Designing a nanobody against a Fulvivirga peptidase M48 protein

Our target is a peptidase M48 domain-containing protein from Fulvivirga, possibly just one domain of it. The site combines a largely hydrophobic stretch of helices and loops with neighboring strands.

Target sequence: MSTARKISQAKYIEQEDLEQFANKKVIPEILRKEILTALSYYPMLKDTTITFAFKESFRKHFMQAQPVISTMFRRREEREYIILMNKYFEIEDERIFIDSMPVDVLVGWIGHELGHIVDYTHRGFFSLIKFGIGYLISKSFIIGAERVADTYAIHQGLAGHLIQTKNYILNHTHLPDRFKSKIRRLYMPPEEVMMLVEKAHK

The binder is a nanobody of 118 residues, starting as: EVQLVESGGGLVQPGGSLTLSCAASGFSISTAILAWYRQAPGKKRELVAGVGLRGRTGYMDSVKGRFTISRDNAKNSVYLQMNSLRAEDTAVYYCAALVATDDWEAYWGQGTLVTVSS

In silico complex, binder last:
């Protein structure tokens, strides 16, 4: 069976059935379907408290998963997480509003961030400090952390969505080539996603 | 203006002790995770010790049992007690504060040199 054929199939779930994935989640009405769809791929996060929040101020990262700092010292199962989202993606003179993006692109982006949360749930307190500061100051650490998040998302079945997200960003007509090269360097390229899907099916 | 100012570094013999201090200004440390990093010549900066908002601590393996991090929110300060010092502990030590409201931000001091030498 071709790996490419499996990657192209997105999971479809009726809206009423999607609400089963809302346990311990704070989800805005905007993007609720996309968020619940992404959550449906992560059964290990069923009992994890996650808040999805839009911010009005400009943020460097379009979406960013992080531990809620006041809960980091708790037992791993009791920690809380937040995914911070911008209402728009902006590069130089172009602005793309989040609610205008294709569903599969948003599911891929959210799924990537949930991959970070899975990673955080495996880390002790010292390792979370190391992650938080390392992520802010080290390009090689950022590349590694982003690849771990993609790997979790691929293993949970989101490879097709990730490829659509990556291609959406890289193929957007108004983004500078310099920015596209930065994205390719920091994030797993689509070709590598395909390789990991093949590896996961053996 | 947010500032972290380290003090207490110096030259010490193997087996000796030093206490590093870090005074914060421009923000309250009560909302921050506090950490000490170190950087030896030619090496990457590495996390030595951290302390959470409610006092939970963590240490790198090579310093466990020898180093103690503590925070004093009333003095807006963080400390690193270093005992049984070894030559491999020679480094510039940096105080760091990790603050999260909407985004995580890290603030750094300028560093204080610790030299462990016979």
């Amino acid at each position: 069976m071709s790996t490419a054929r499996k990657i192209s199939q997105a999971k479809y779930i009726e809206q009423e059935d999607l609400e089963q994935f809302a346990n311990k989640k704070v989800i805005p009405e905007i993007l609720r379907k996309e968020i619940l769809t992404a959550l449906s791929y992560y059964p290990m996060l069923k009992d994890t408290t996650i808040t999805f929040a839009f911010k009005e101020s400009f943020r460097k990262h379009f979406m960013q998963a992080q531990p809620v700092i006041s809960t980091m010292f708790r037992r791993r199962e009791e920690r809380e997480y937040i995914i911070l989202m911008n209402k728009y993606f902006e590069i130089e003179d172009e602005r793309i509003f989040i609610d205008s993006m294709p569903v599969d692109v948003l599911v891929g982006w959210i799924g990537h961030e949930l991959g970070h949360i899975v990673d955080y749930t495996h880390r002790g307190f010292f390792s979370l400090i190391k992650f938080g500061i390392g992520y802010l100051i080290s390009k090689s650490f950022i590349i590694g952390a982003e690849r771990v998040a993609d790997t979790y998302a691929i293993h949970q079945g989101l490879a097709g969505h990730l490829i659509q997200t990556k291609n959406y960003i890289l193929n957007h007509t108004h983004l500078p080539d310099r920015f596209k090269s930065k994205i390719r360097r920091l994030y797993m390229p689509p070709e590598e996603v395909m390789m990991l899907v093949e590896k996961a099916h053996k | 203006e947010v500032q972290l100012v380290e003090s207490g570094g110096g030259l010490v013999q193997p087996g000796g002790s030093l206490t590093l201090s870090c005074a914060a200004s421009g923000f309250s440390i009560s909302t921050a995770i506090l950490a000490w990093y170190r950087q030896a010549p030619g090496k990457k900066r590495e996390l030595v010790a951290g302390v959470g908002l409610r006092g939970r601590t963590g240490y790198m393996d090579s310093v466990k049992g020898r180093f103690t991090i503590s925070r004093d929110n009333a003095k807006n300060s963080v400390y690193l007690q270093m005992n049984s010092l070894r030559a491999e502990d020679t480094a510039v030590y940096y105080c760091a504060a990790l603050v999260a409201t909407d985004d995580w931000e890290a603030y750094w001091g300028q560093g204080t040199l610790v030299t462990v030498s016979s």

Numbering runs sequentially along each chain, without an antibody scheme. Every structure and binding effect here is computed, and would take experiments to confirm.

Each mutant is built on the best design so far, which we call the reference, and compared with it. Substitutions are always in the binder.

We begin in CDR2 with Gly52→Asn, where the glycine grazes target Phe125. Predicted affinity decreases. The mutant cannot be placed reliably on the target; perhaps there is little room here for a side chain.

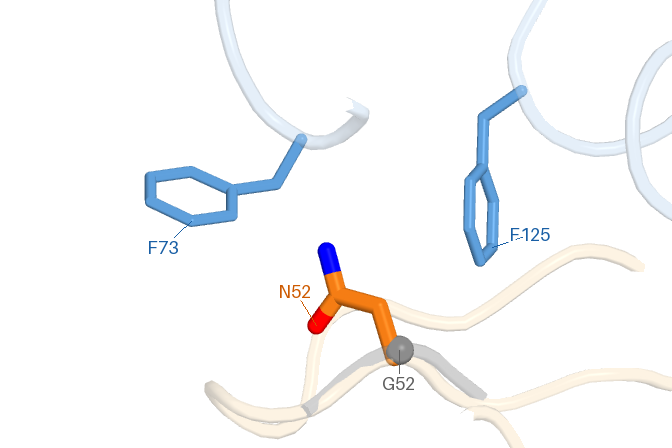
Gly52→Asn, with the old residue in gray, the new one in orange, and target Phe73 and Phe125 in blue. Here and below, any dashes link polar atoms that lie close in one sampled model; the text goes by what most predictions agree on, which may be fewer bonds.

In CDR3, Glu105→Met replaces a residue that only brushes target Leu136. Predicted affinity is essentially unchanged, and we keep the glutamate. Methionine makes equally little contact, suggesting a peripheral position.

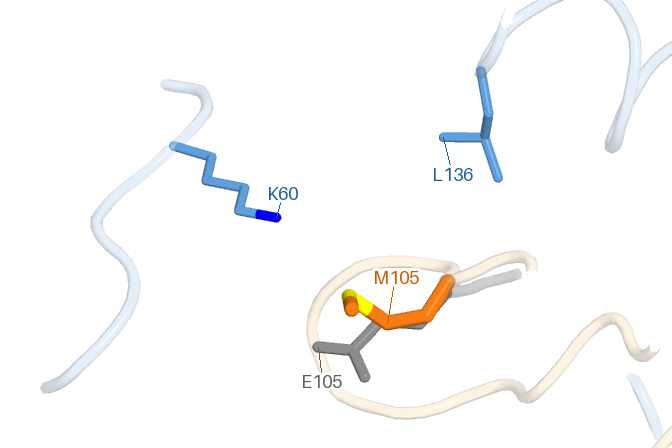
Glu105→Met, with target Lys60 and Leu136.

Asp102→Phe removes a CDR3 carboxylate that forms a salt bridge with target Lys55. The result is about level by the score, so the reference stays. Phenylalanine rests against Lys55 and keeps a backbone hydrogen bond to target Gln66, so the salt bridge appears dispensable.

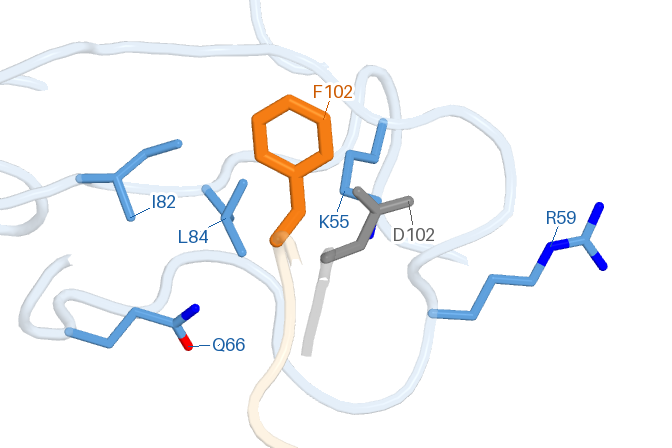
Asp102→Phe, with target Lys55, Arg59, Gln66, Ile82 and Leu84.

Next comes Arg56→Trp in CDR2. The arginine lies against target Phe73 and Phe125 and hydrogen-bonds to the Phe73 backbone. This mutant is expected to be a weaker binder. No dependable binding geometry emerges, possibly because the rigid indole is hard to accommodate.

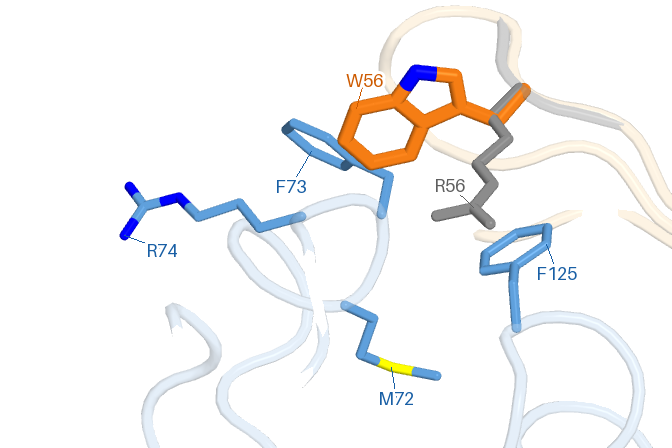
Arg56→Trp laid onto the reference pose, with target Met72, Phe73, Arg74 and Phe125.

Asp103→Pro changes a CDR3 residue that forms a salt bridge with target Arg59. Predicted affinity increases, and this becomes the reference. Proline meets target Phe58 and Leu84, while binder Thr101 and Asp102 gain hydrogen bonds to target Gln66. The ring probably suits this nonpolar patch and may steady the loop.

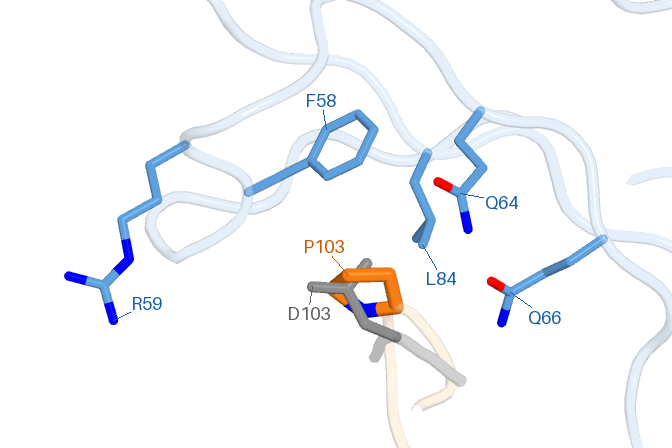
Asp103→Pro, with target Phe58, Arg59, Gln64, Gln66 and Leu84.

Arg54→Lys exchanges positive side chains where CDR2 leans on target Phe73. It is computed to be neutral and is set aside. Lysine keeps that contact, presumably through a similar aliphatic stem. A new salt bridge between binder Glu105 and target Arg59 brings no evident benefit.

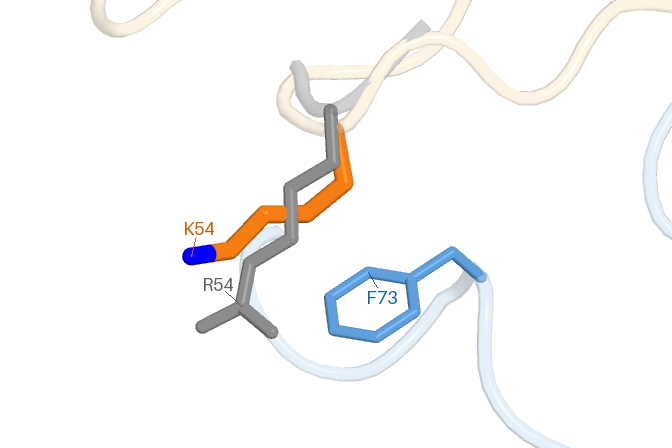
Arg54→Lys, with target Phe73.

Gly52→Val returns to the glycine at the edge of target Phe125. The mutant is inferior by the score. Valine does pack against Phe125, but binder Thr101 and Asp102 lose hydrogen bonds to target Gln66. Taken with the asparagine result, this suggests that added bulk here disturbs how the nanobody sits.

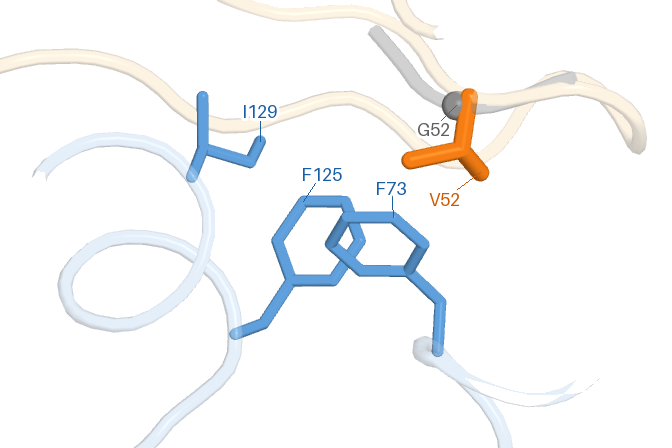
Gly52→Val, with target Phe73, Phe125 and Ile129.

Arg56→Asn shortens the residue that spans target Phe73 and Phe125 and bonds to the Phe73 backbone. It is computed to be favorable, and we carry it forward. The hydrogen bond goes, yet both rings stay in contact, and binder Ile33 now reaches Phe125. A compact side chain may let the surfaces settle closer.

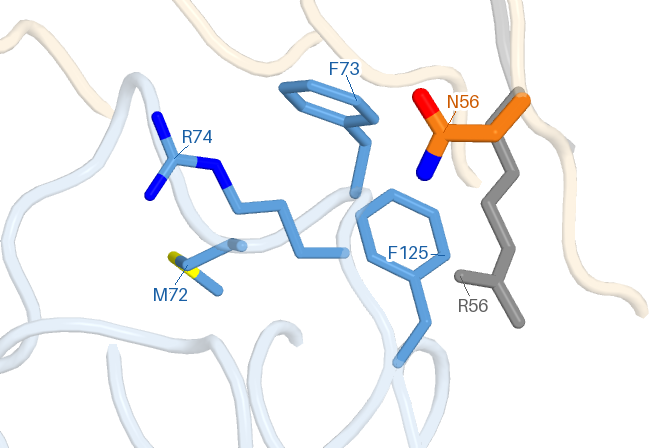
Arg56→Asn, with target Met72, Phe73, Arg74 and Phe125.

Now consider Val51→Ile/Gly58→Phe/Pro103→Gln. In CDR2, Val51 lightly touches target Phe125 and Ile129, and Gly58 skims Phe125 and Phe126; in CDR3, Pro103 sits on target Leu84. Predicted affinity decreases sharply, and the bound arrangement is uncertain. Crowding in CDR2 or loss of the proline could each contribute.

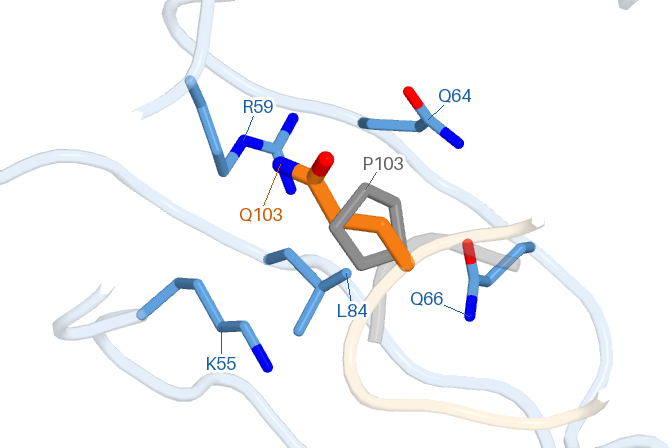
Pro103→Gln laid onto the reference pose, with target Lys55, Arg59, Gln64, Gln66 and Leu84.

In Arg54→Lys/Ala100→Ser/Asp102→Leu, the old residues contact target Phe73, Ile69 and Leu84 respectively, and the aspartate also hydrogen-bonds to target Gln66. The combination is computed to be strongly unfavorable. Lysine and serine keep their partners, but leucine makes only glancing contacts, and binder Thr101 loses its bond to Gln66. Since Lys54 alone looks neutral, suspicion falls on the CDR3 pair, whose effects we cannot separate.

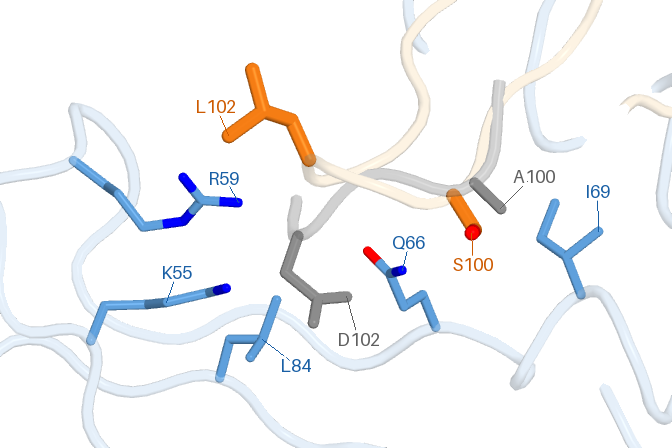
Asp102→Leu and Ala100→Ser, with target Lys55, Arg59, Gln66, Ile69 and Leu84.

Arg54→Lys/Tyr59→Phe/Asp102→Glu alters the arginine on target Phe73, a CDR2 tyrosine that grazes target Phe126, and the aspartate by target Gln66 and Leu84. This mutant is expected to be a stronger binder, and all three substitutions enter the reference. Lys54 and Phe59 keep the old contacts, while Glu102 stays on Leu84 and trades the Gln66 bond for a salt bridge with target Lys55. Its longer reach may help, though it is not tested alone.

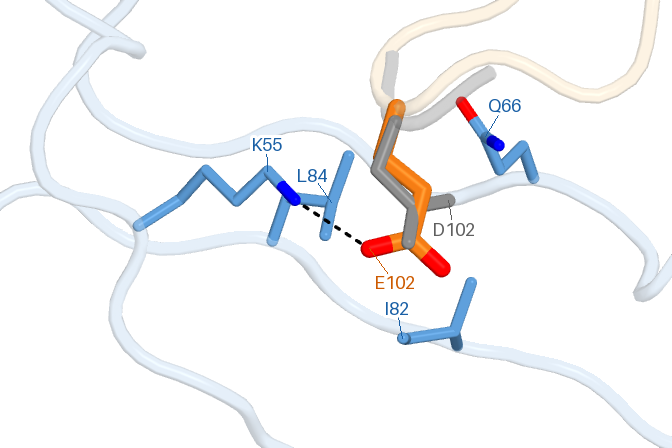
Asp102→Glu, with target Lys55, Gln66, Ile82 and Leu84.

Asn56→Ile puts a hydrophobic side chain where asparagine meets target Phe73 and Phe125. By the score, it is far inferior. Isoleucine retains only Phe73, and binder Met60 loses target Phe126. Branching close to the backbone may fit poorly, however nonpolar the surroundings.

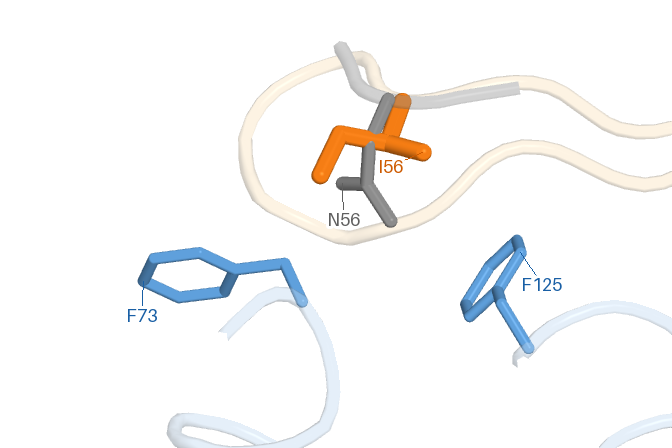
Asn56→Ile, with target Phe73 and Phe125.

Lys54→Tyr/Ala96→Met/Glu102→Gln changes the lysine on target Phe73, a CDR3 alanine just touching target Ile133, and the glutamate paired with target Lys55. We expect a much weaker binder. Without a trustworthy model of this complex, contacts cannot tell us whether added bulk or lost charge is responsible.

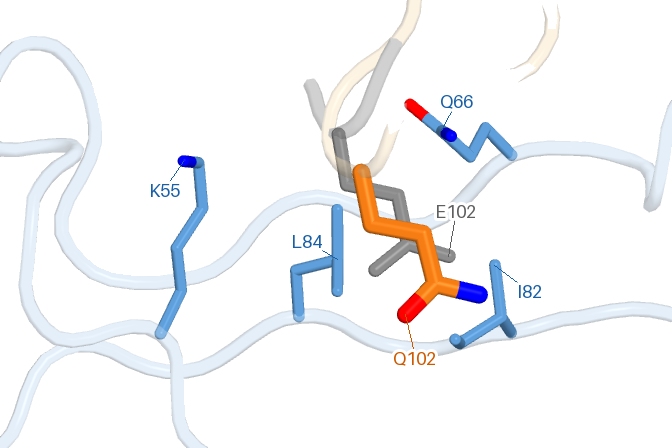
Glu102→Gln, with target Lys55, Gln66, Ile82 and Leu84.

Asn56→Arg puts the starting residue back where asparagine contacts target Phe73 and Phe125. Predicted affinity decreases. The bond to the Phe73 backbone returns, but binder Ile33 loses Phe125, mirroring the earlier exchange. That packing may matter more than the hydrogen bond.

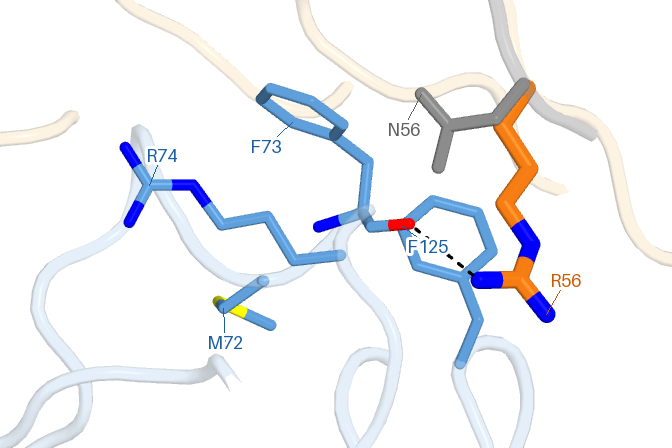
Asn56→Arg, with target Met72, Phe73, Arg74 and Phe125.

Lys54→Arg/Asn56→Arg/Pro103→Asp reverts residues that together cover target Phe73, Phe125 and Leu84. This is computed to be highly unfavorable. Both arginines recover their earlier contacts, but Asp103 hardly engages, binder Glu102 leaves Leu84, and binder Thr101 and Trp104 lose backbone bonds to target Gln66. The drop exceeds that for Arg56 alone, consistent with proline organizing CDR3.

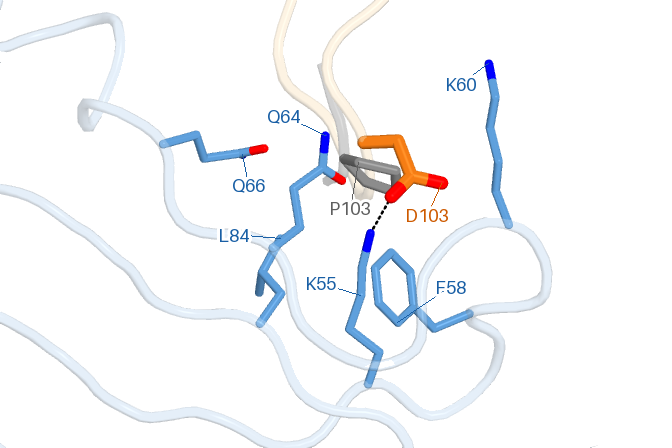
Pro103→Asp, with target Lys55, Phe58, Lys60, Gln64, Gln66 and Leu84.

Gly50→Met adds a long side chain where CDR2 faintly touches target Phe125 and Ile129. Predicted affinity decreases steeply. Methionine contacts both, along with target Phe126, while binder Ile33 loses Phe125. The new packing probably comes at the expense of the existing fit.

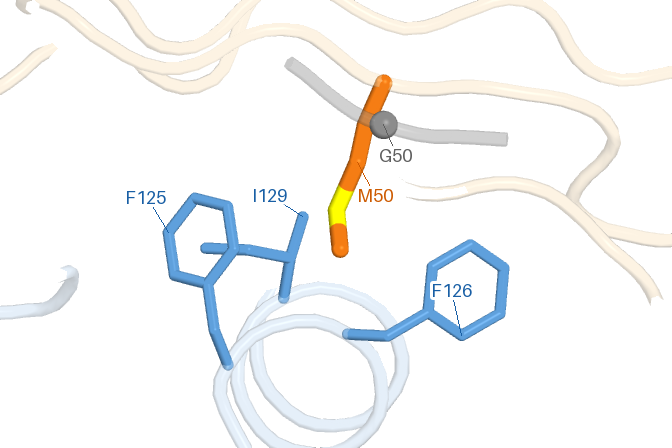
Gly50→Met, with target Phe125, Phe126 and Ile129.

Ile29→Phe/Thr31→Gly/Ala106→Asp spans two loops. In CDR1, Ile29 has no lasting target contact and Thr31 brushes target Ile69; in CDR3, Ala106 rests on target Leu136. The mutant is superior by the score and becomes the reference. Asp106 lies against target Ile133 and hydrogen-bonds to the backbone of target Gly134, and framework Tyr37 gains a bond to the Ile133 backbone. Meanwhile, binder Asn56 loses target Phe125, and binder Thr101 its bond to target Gln66. The new bonds could explain the gain, but the CDR1 substitutions, though they add no contacts, may contribute through loop shape.

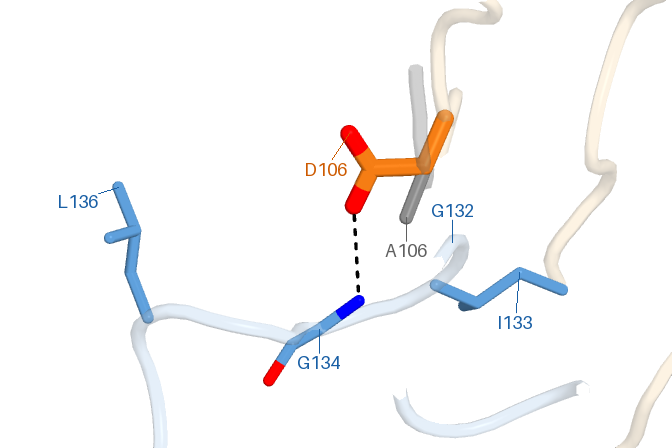
Ala106→Asp, with target Gly132, Ile133, Gly134 and Leu136.

That mutant is the best overall. It carries Ile29→Phe/Thr31→Gly/Arg54→Lys/Arg56→Asn/Tyr59→Phe/Asp102→Glu/Asp103→Pro/Ala106→Asp, has a confidently modelled interface, and is expected to be a far stronger binder than the starting design.

Final sequence: EVQLVESGGGLVQPGGSLTLSCAASGFSFSGAILAWYRQAPGKKRELVAGVGLKGNTGFMDSVKGRFTISRDNAKNSVYLQMNSLRAEDTAVYYCAALVATEPWEDYWGQGTLVTVSS

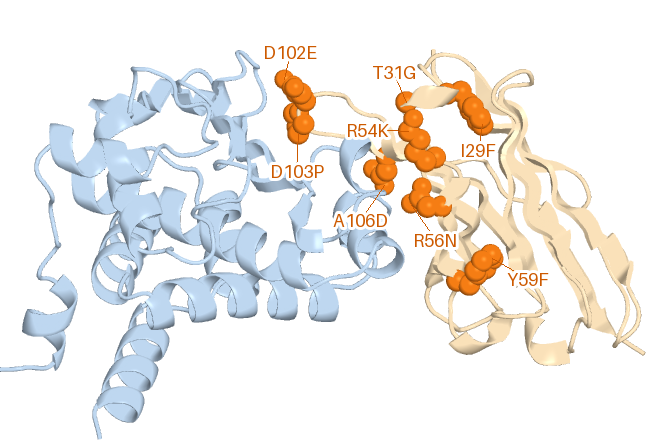
The final complex, with the target in pale blue, the binder in pale orange, and side chains that differ from the start as orange spheres.

So what does this target want from a binder? The predictions favor a broad hydrophobic face. Binder Ile33, Leu53, Leu98, Ala100 and Trp104 gather around target Ile69. In the framework, Leu47 and Met60 cover target Phe126, and Tyr37 and Trp108 cover target Ile133. These roles rest on modelled contacts, since none of these residues is changed alone.

The clearest predicted preferences are a compact asparagine at binder position 56, beside target Phe73, and proline at 103, against target Leu84. Glutamate at 102 and aspartate at 106 are favored only as parts of combinations, and either lysine or arginine serves at 54.

The predictions argue for keeping glycine at binder positions 50 and 52, and for avoiding tryptophan, isoleucine or arginine at 56. Even on this hydrophobic site, an added nonpolar contact can come with lower predicted affinity, so judge each side chain by what happens to the whole interface.